The target was a PPM-type phosphatase domain-containing protein from Bacillota.

Target sequence: MRVCGNTDIGRTRTTNEDDYCIARNDMGDWIALVCDGIGGSAAGEIASNIATTCVYNEFMKSPALEKDYQVESWVQNVLNKANDEIYSRSLHNIKQRGMGTTCVGTIITRRAAYIFNVGDSRLYANYSDGFIQMSEDHSVIAQLMREGKISKEESRTHAQRNTLTSALGVWKVFRMDMHKIDPNFRHLLLCSDGLHGYVNENVIEEIVKDERLSLSEKVNFLISKANQAGGADNCTIVLLEKEAGERP

Starting minibinder: MKERAYVEKRELLEDAAYKQFKAQNPDLDDDEVEELMYDWFDEQQSKRVKEYRAQGLTDAQIADIFDRRLDQAVENPGSPLLLEIMFDPKKR

Predicted starting complex, target first:
């Protein structure tokens, strides 16, 4: 497994409220995570960092996660811990009120690959037969599209196109989606909405698939595309590449 | 920026709630009123989560209730019923 992550403040923001982590534990399992913080007065960077730090610390001391229910229970427990810390901090500091974060991630064991999601950060998989968004956005427009009330084209200009329906730290409880994916991907791309909200998915796919680019060149070129589109938001990217003959 | 939607709604709710708590506690300073208000919000969420779980609701369903209540509350931030709208135990 080859891995690369980067984060960019963008061209207009004064703080970077995104965070990410990529780690391999002593069991040889991988985790990757992108968090997009929300909050006034830089509280979003506190929230996203709490989430990445909590997940990293728990993953590095995790036992072997051999069965699906062990992975599912581990993710739920760790995200509950992160949520509790963010929520508790927000109640006792006026500068941190209403802070929260998205969280999109993957766990890759020797046996399987899993994804988990809270919010509208995204995970895409590059399979031999397609480049596919594997996470479902927790957003108003995603809900309206699922209900058949708007089209994909209509969602791009919708007044609520940026409104979340779930985030860590907002309430004592939260909605999380988690499921196992086909482990035979060539790439996994994790990104905040600073990428997918501003760069066309066809352009993202072309860059991820470009065999002339190194992994780090792909990540930095995607950030460059987000900045060329205006750099209006923080942009965070994690790219995982399966090496030739590698198994999960 | 759209990820700020929770922040903006929470600010409207909390500012309106602060006014109600201040009116009920005129001898407390601003920091004391805010602490009282935040402690009350924490207690109410804990109670509602416990009650809704006992009714068999999932955490996702409970979070959705809180989101909808927040939306309703901020539609009328000057309402004297603001805090009841947010935390009424009988509504889902």
């Amino acid at each position: 497994m080859r891995v690369c992550g980067n984060t960019d403040i963008g061209r207009t923001r004064t703080t970077n409220e995104d965070d990410y982590c990529i780690a391999r534990n002593d069991m040889g399992d991988w985790i990757a995570l992108v968090c997009d913080g929300i909050g006034g007065s830089a509280a979003g960077e506190i929230a996203s960092n709490i989430a990445t730090t909590c997940v990293y610390n728990e993953f590095m001391k995790s036992p072997a996660l051999e069965k699906d229910y062990q992975v599912e229970s581990w993710v739920q427990n760790v995200l509950n811990k992160a949520n509790d810390e963010i929520y508790s901090r927000s109640l006792h500091n006026i500068k941190q009120r209403g802070m929260g974060t998205t969280c999109v991630g993957t766990i890759i064991t020797r046996r399987a690959a899993y994804i988990f999601n809270v919010g509208d950060s995204r995970l895409y998989a590059n399979y031999s037969d397609g480049f596919i968004q594997m996470s479902e956005d927790h957003s108003v427009i995603a809900q309206l599209m699922r209900e058949g009330k708007i089209s994909k084209e209509e969602s791009r200009t919708h007044a609520q196109r940026n409104t979340l329906t779930s985030a860590l730290g907002v309430w004592k409880v939260f909605r999380m989606d988690m499921h196992k994916i086909d482990p035979n991907f060539r790439h996994l791309l994790l990104c905040s909405d600073g990428l997918h909200g501003y760069v066309n998915e066809n352009v993202i796919e072309e860059i991820v698939k470009d065999e002339r680019l190194s992994l780090s060149e792909k990540v930095n070129f995607l950030i460059s595309k987000a900045n060329q589109a205006g750099g209006a938001d923080n942009c965070t990217i994690v790219l995982l590449e399966k090496e030739a003959g590698e198994r999960p | 920026m759209k990820e700020r939607a929770y922040v903006e709604k929470r600010e409207l709710l909390e500012d309106a709630a602060y006014k109600q708590f201040k009116a009920q506690n005129p001898d407390l300073d601003d920091d004391e009123v805010e602490e009282l208000m935040y402690d009350w919000f924490d207690e109410q969420q804990s109670k509602r989560v416990k009650e809704y779980r006992a009714q068999g609701l999932t955490d996702a369903q409970i979070a959705d209730i809180f989101d909808r209540r927040l939306d309703q509350a901020v539609e009328n931030p000057g309402s004297p019923l603001l805090l009841e709208i947010m935390f009424d135990p009988k509504k889902r």

Every structure and binding outcome here came from prediction, and none was measured.

Round 1 changed the binder's valine 7 to isoleucine, glutamate 11 to arginine and phenylalanine 66 to alanine. For this variant, binding probably deteriorated sharply, and the starting design remained the baseline. In helix 1, Ile7 added contact with the target's Ile38 and Val170, while Arg11 only grazed the surface. In helix 3, Ala66 still met the target's Trp171, but without an aromatic ring to lay against it. That loss was a plausible cause, though it was not tested alone.

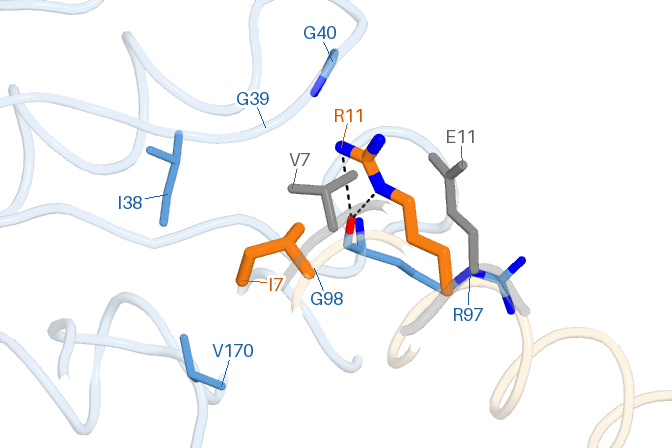
Valine 7 to isoleucine and glutamate 11 to arginine near the target's Ile38, Arg97 and Val170, with old side chains gray, new ones orange and target residues blue. In every panel, a dashed line is a polar contact in that particular model; a bond that most other predictions lack is treated as absent in the text.

Once glutamate 11 to aspartate was introduced in round 2, the predicted interaction persisted essentially unaltered. The shorter acid turned a glancing contact with the target's Arg97 into a salt bridge. The binder's Glu14 and Asp15 already paired with that arginine, so another acid may have added little. The change was not kept.

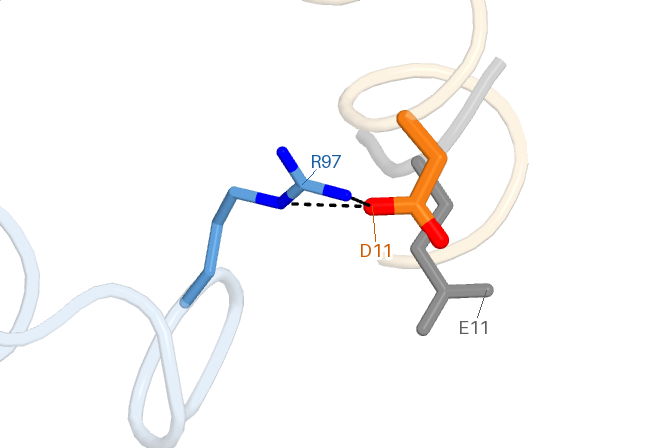
Glutamate 11 to aspartate beside the target's Arg97.

When lysine 2 to threonine, arginine 10 to asparagine and glutamate 34 to tryptophan entered the baseline in round 3, modelled binding was left about the same. The binder's N-terminal loop lost its salt bridge to the target's Asp120, and position 10 lost its hydrogen bond to the backbone of the target's Val170. New packing of Trp34, in helix 2, against the target's Arg97 may have compensated. The baseline stood.

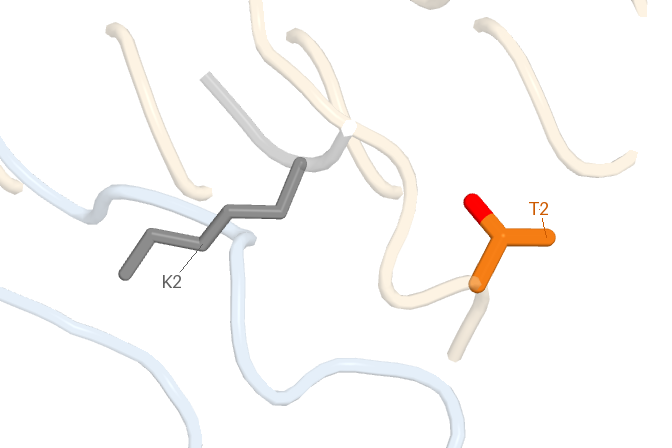
Lysine 2 to threonine, with the old binder overlaid on the new pose and no target residue near enough to draw.

Round 4, aspartate 67 to asparagine: a predicted improvement on the baseline, and carried forward. This helix 3 position kept its hydrogen bond to the target's Trp171 and gained one to the backbone of the target's Thr165. An amide can donate hydrogen bonds as well as accept them, which a charged carboxylate cannot, and this probably suited the site.

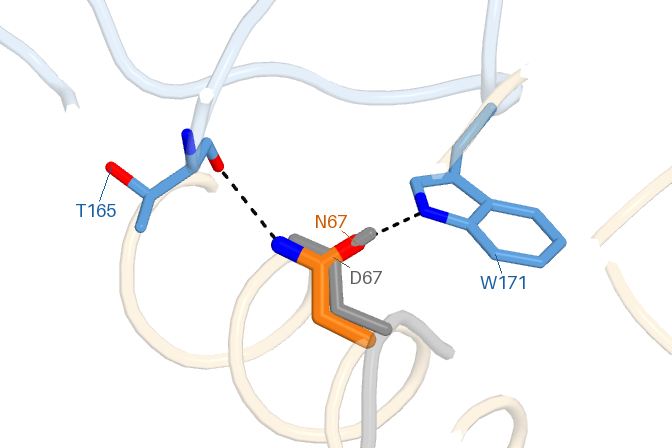
Aspartate 67 to asparagine with the target's Thr165 and Trp171.

Engineered into the new baseline in round 5, lysine 2 to tyrosine and serine 46 to glutamate preserved predicted binding. Tyr2 gave up the lysine's salt bridges to the target's Asp120 and Asp193, while Glu46, in helix 2, formed one with the target's Lys172. The effects may have cancelled, or both may have been small. Neither change was retained.

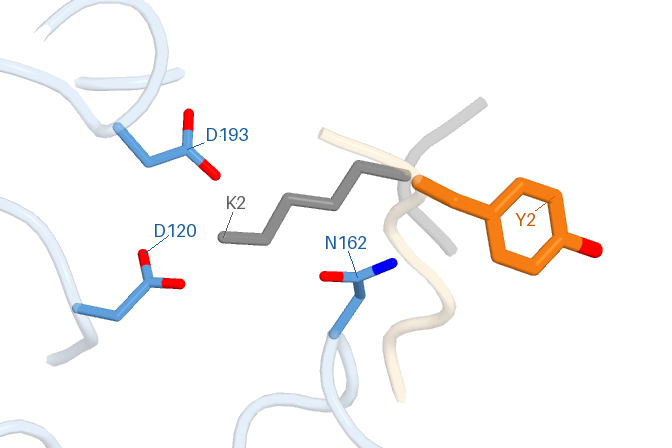
Lysine 2 to tyrosine near the target's Asp120, Asn162 and Asp193.

Round 6 combined glutamate 3 to aspartate, tyrosine 38 to phenylalanine and asparagine 67 to serine. The computed interaction suffered, and the variant was dropped. Asp3 settled against the target's Ile38, and the ring at binder position 38, in helix 2, moved from the target's Leu91 to Arg97. Ser67 lost the hydrogen bonds to the target's Thr165 and Trp171, perhaps because it was too short to reach. That offered the likeliest explanation.

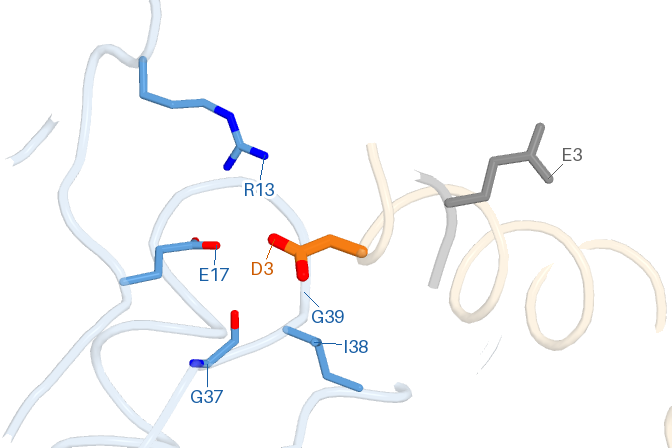
Glutamate 3 to aspartate near the target's Gly37, Ile38 and Gly39, with the old binder overlaid on the new pose.

For the round 7 variant, alanine 5 to leucine with phenylalanine 66 to valine, binding probably deteriorated greatly. Leu5, in helix 1, rested on the target's Thr163 as alanine had. Val66 still touched the target's Trp171, but the binder's neighboring Asn67 lost its hydrogen bond to that residue. A small branched side chain seemed a poor substitute for the ring, although Leu5 could have contributed. The baseline stayed.

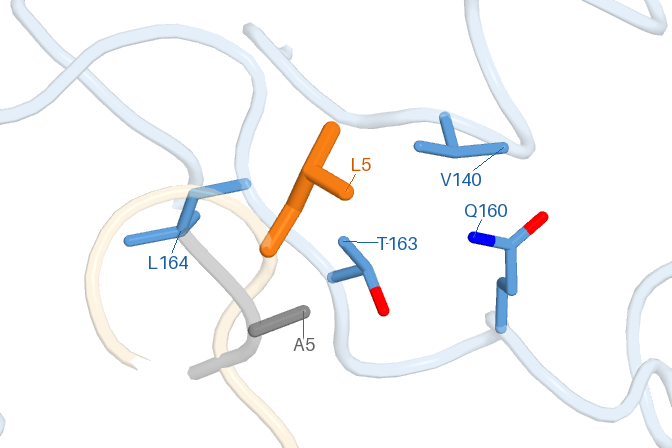
Alanine 5 to leucine near the target's Thr163 and Leu164.

Once arginine 10 to phenylalanine and tyrosine 38 to glutamate were introduced in round 8, the predicted interaction strengthened, and this design became the baseline. Arg10 had hydrogen-bonded to the target's Ser90 and the backbone of Gly169 and Val170. Phe10 instead packed across the target's Arg97, Gly98, Val170 and Trp171, a patch offering nonpolar surface to a ring. Glu38 left the target's Leu91 for a salt bridge with Arg97, while the binder's Asp15 lost its own. Either change could have driven the gain.

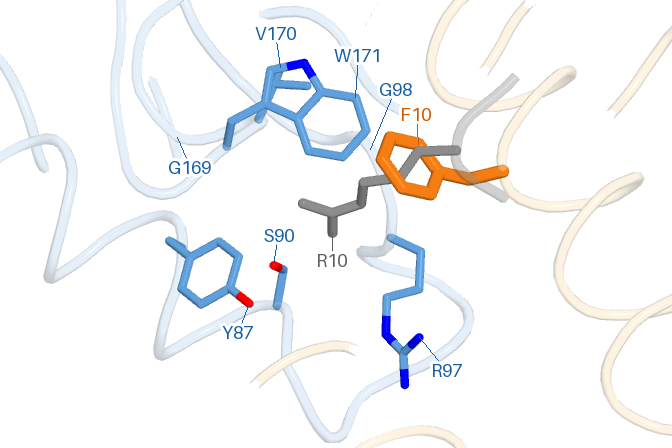
Arginine 10 to phenylalanine among the target's Ser90, Arg97, Gly98, Val170 and Trp171.

When round 9 brought in glutamate 14 to glutamine, aspartate 42 to arginine and phenylalanine 66 to tyrosine, modelled binding was severely weakened. Gln14, in helix 1, lost the salt bridge to the target's Arg97. Arg42, in helix 2, lost both the hydrogen bond to the target's Tyr87 and the salt bridge to Lys172, putting positive charge near that lysine. Tyr66 still lay against the target's Trp171. The lost charge pairs probably mattered, and all three changes were discarded.

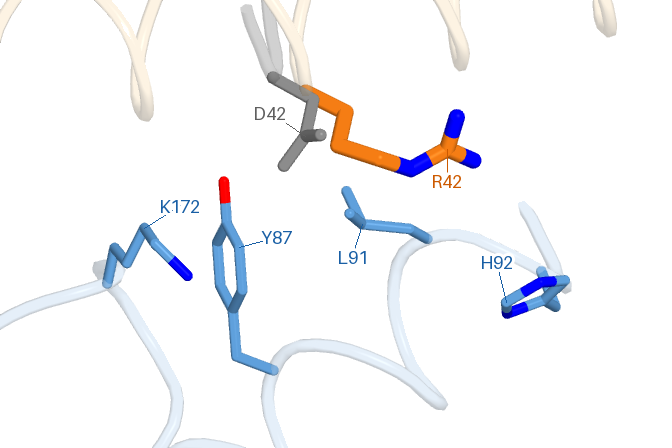
Aspartate 42 to arginine near the target's Tyr87, Leu91 and Lys172.

Round 10, tyrosine 6 to tryptophan with aspartate 88 to serine: no real predicted difference from the baseline, which was retained. In helix 1, Tyr6 had touched the target's Ile38 and Val170, and the larger indole also covered the target loop from Leu164 to Ala167. Binder position 88, in a loop, made no lasting contact in either form. The contacts did not explain why the wider coverage brought no benefit.

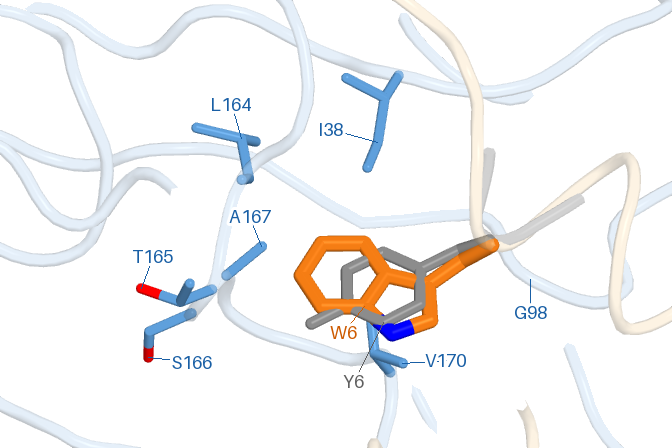
Tyrosine 6 to tryptophan against the target's Ile38, Leu164 to Ala167, and Val170.

Engineered into the baseline in round 11, tyrosine 18 to phenylalanine preserved predicted binding. Neither ring at this helix 1 position steadily touched the target, so the hydroxyl apparently had no role at the interface. The change was set aside.

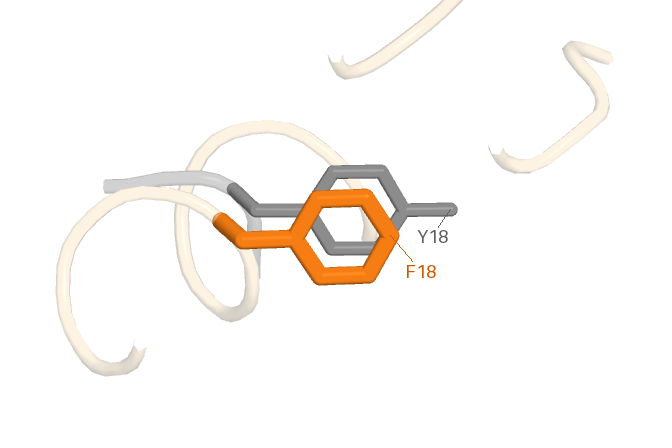
Tyrosine 18 to phenylalanine, with no target residue within drawing range.

Round 12 changed glutamate 14 to tryptophan, glutamine 45 to tyrosine and asparagine 67 to leucine. The computed interaction suffered heavily, and the baseline held. Trp14 lost the salt bridge to the target's Arg97. Tyr45, in helix 2, lost hydrogen bonds to the target's Tyr87 and Lys172 backbone, and Leu67 could form none with the target's Thr165 or Trp171. All three still packed against the target, suggesting that packing could not replace these polar interactions.

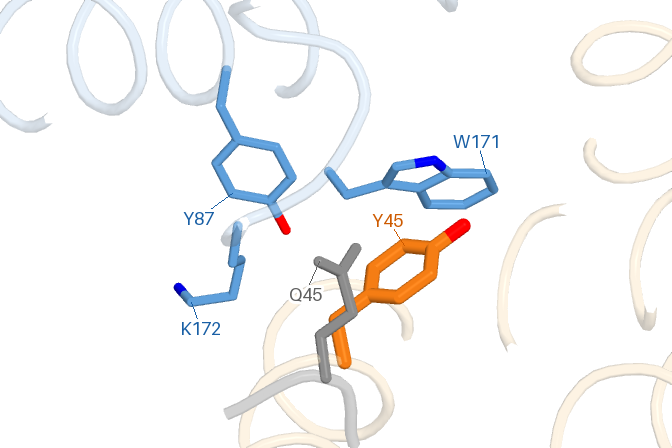
Glutamine 45 to tyrosine beside the target's Tyr87, Trp171 and Lys172.

For the round 13 variant, glutamate 3 to asparagine, tyrosine 6 to tryptophan and valine 7 to alanine, binding probably improved, and it became the baseline. Trp6 again covered the target loop from Leu164 to Ala167. Asn3, where glutamate had made no lasting contact, brushed the target's Ile38, Asn162 and Thr163, and Ala7 touched the target as lightly as valine had. The binder's Asp39 also gained a hydrogen bond to the target's His92. Since Trp6 had brought no gain in round 10, its new neighbors presumably mattered, perhaps by letting helix 1 sit more comfortably.

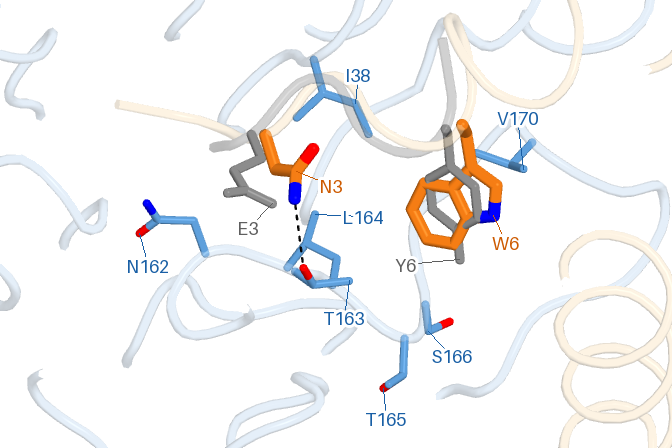
Tyrosine 6 to tryptophan and glutamate 3 to asparagine by the target's Ile38, Asn162 to Ser166, and Val170.

Once alanine 7 to isoleucine, glutamate 14 to leucine and leucine 70 to lysine were introduced in round 14, the predicted interaction weakened markedly. Ile7 pressed on the target's Ile38, while the binder's Trp6 lost contact with the target's Thr165, possibly through crowding. Leu14 could not form the salt bridge to the target's Arg97, and Lys70, in helix 3, placed a charge where leucine had packed on the target's Trp171. Any of these could have been costly, and none was kept.

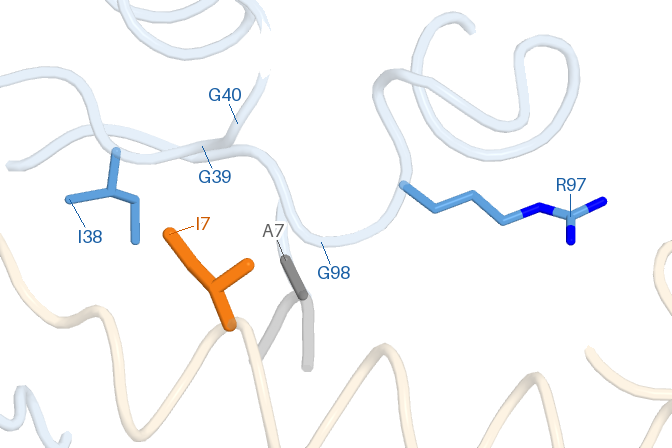
Alanine 7 to isoleucine near the target's Ile38, Gly39 and Gly98.

When glutamate 14 to leucine, aspartate 42 to glycine and alanine 63 to arginine were made in round 15, modelled binding was greatly weakened, and the baseline remained. The salt bridges to the target's Arg97 from position 14 and to Lys172 from position 42 disappeared, and glycine may also have destabilized helix 2. In helix 3, Ala63 had rested on the target's Val173, whereas Arg63 reached the target's Ser166 and hydrogen-bonded to the Thr165 backbone. That new bond apparently did not offset the losses.

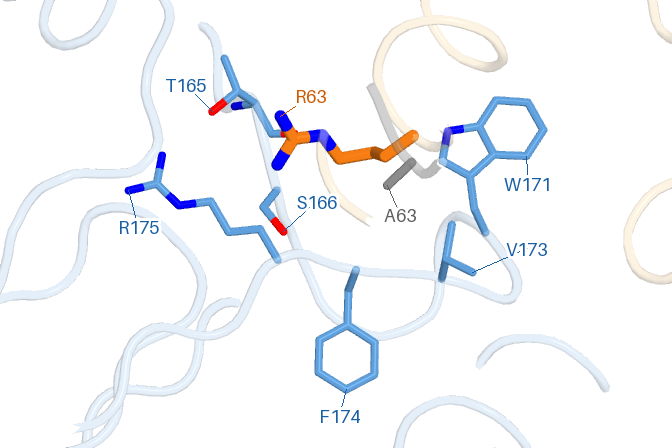
Alanine 63 to arginine near the target's Thr165, Ser166 and Val173.

Round 16, asparagine 3 to glutamate with glutamate 38 to tyrosine: no appreciable predicted difference from the baseline, and not adopted. Glu3 merely skimmed the target's Ile38. Tyr38 still packed on the target's His92 and Arg97 but lost the hydrogen bond and salt bridge. These reversions hinted that Phe10, and Ala7 with Trp6, mattered more to the earlier gains than Glu38 or Asn3.

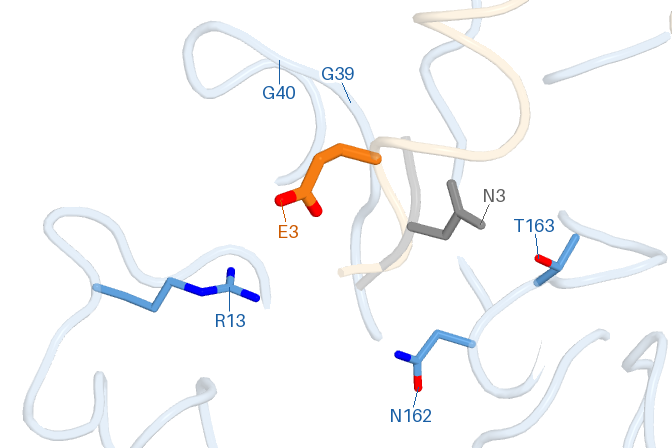
Asparagine 3 to glutamate near the target's Gly39, Asn162 and Thr163.

The best design came from round 13 and carried Asn3, Trp6, Ala7, Phe10, Glu38 and Asn67. It was predicted to bind far better than the start, with a confidently modelled interface.

Final sequence: MKNRAWAEKFELLEDAAYKQFKAQNPDLDDDEVEELMEDWFDEQQSKRVKEYRAQGLTDAQIADIFNRRLDQAVENPGSPLLLEIMFDPKKR

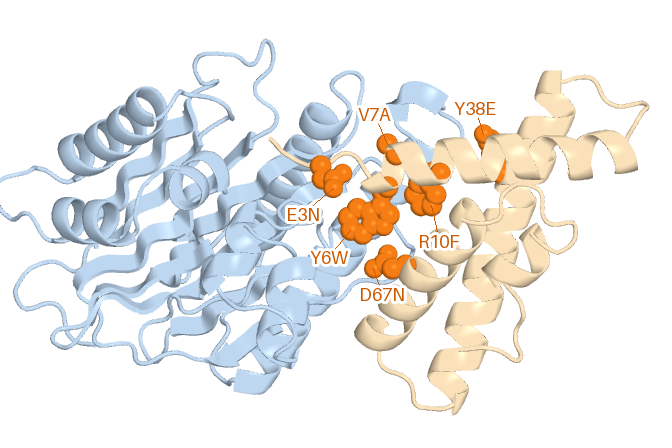
The final complex, with the target pale blue, the binder pale orange and side chains that differ from the start as orange spheres.

The predictions favored surrounding the target's Trp171 with nonpolar side chains, namely the binder's Phe10, Phe66 and Leu70, with Val49, Ile62 and Ala63 against the target's Val173. They also favored a small residue at binder position 7 alongside Trp6, which covered the target's Leu164 to Ala167. The preferred polar partners were Asn67 for the target's Thr165 and Trp171, Gln45 for its Tyr87 and Lys172 backbone, and acids at positions 14 and 42 for its Arg97 and Lys172. Binder positions 2, 3, 11, 18, 38 and 88 appeared more tolerant.

The predictions argued against replacing Phe66, Gln45 or Asn67, removing either of those acids, or placing isoleucine at position 7 or lysine at position 70. Each of these warnings came from combined changes, and only the benefit of Asn67 was shown by a change made alone.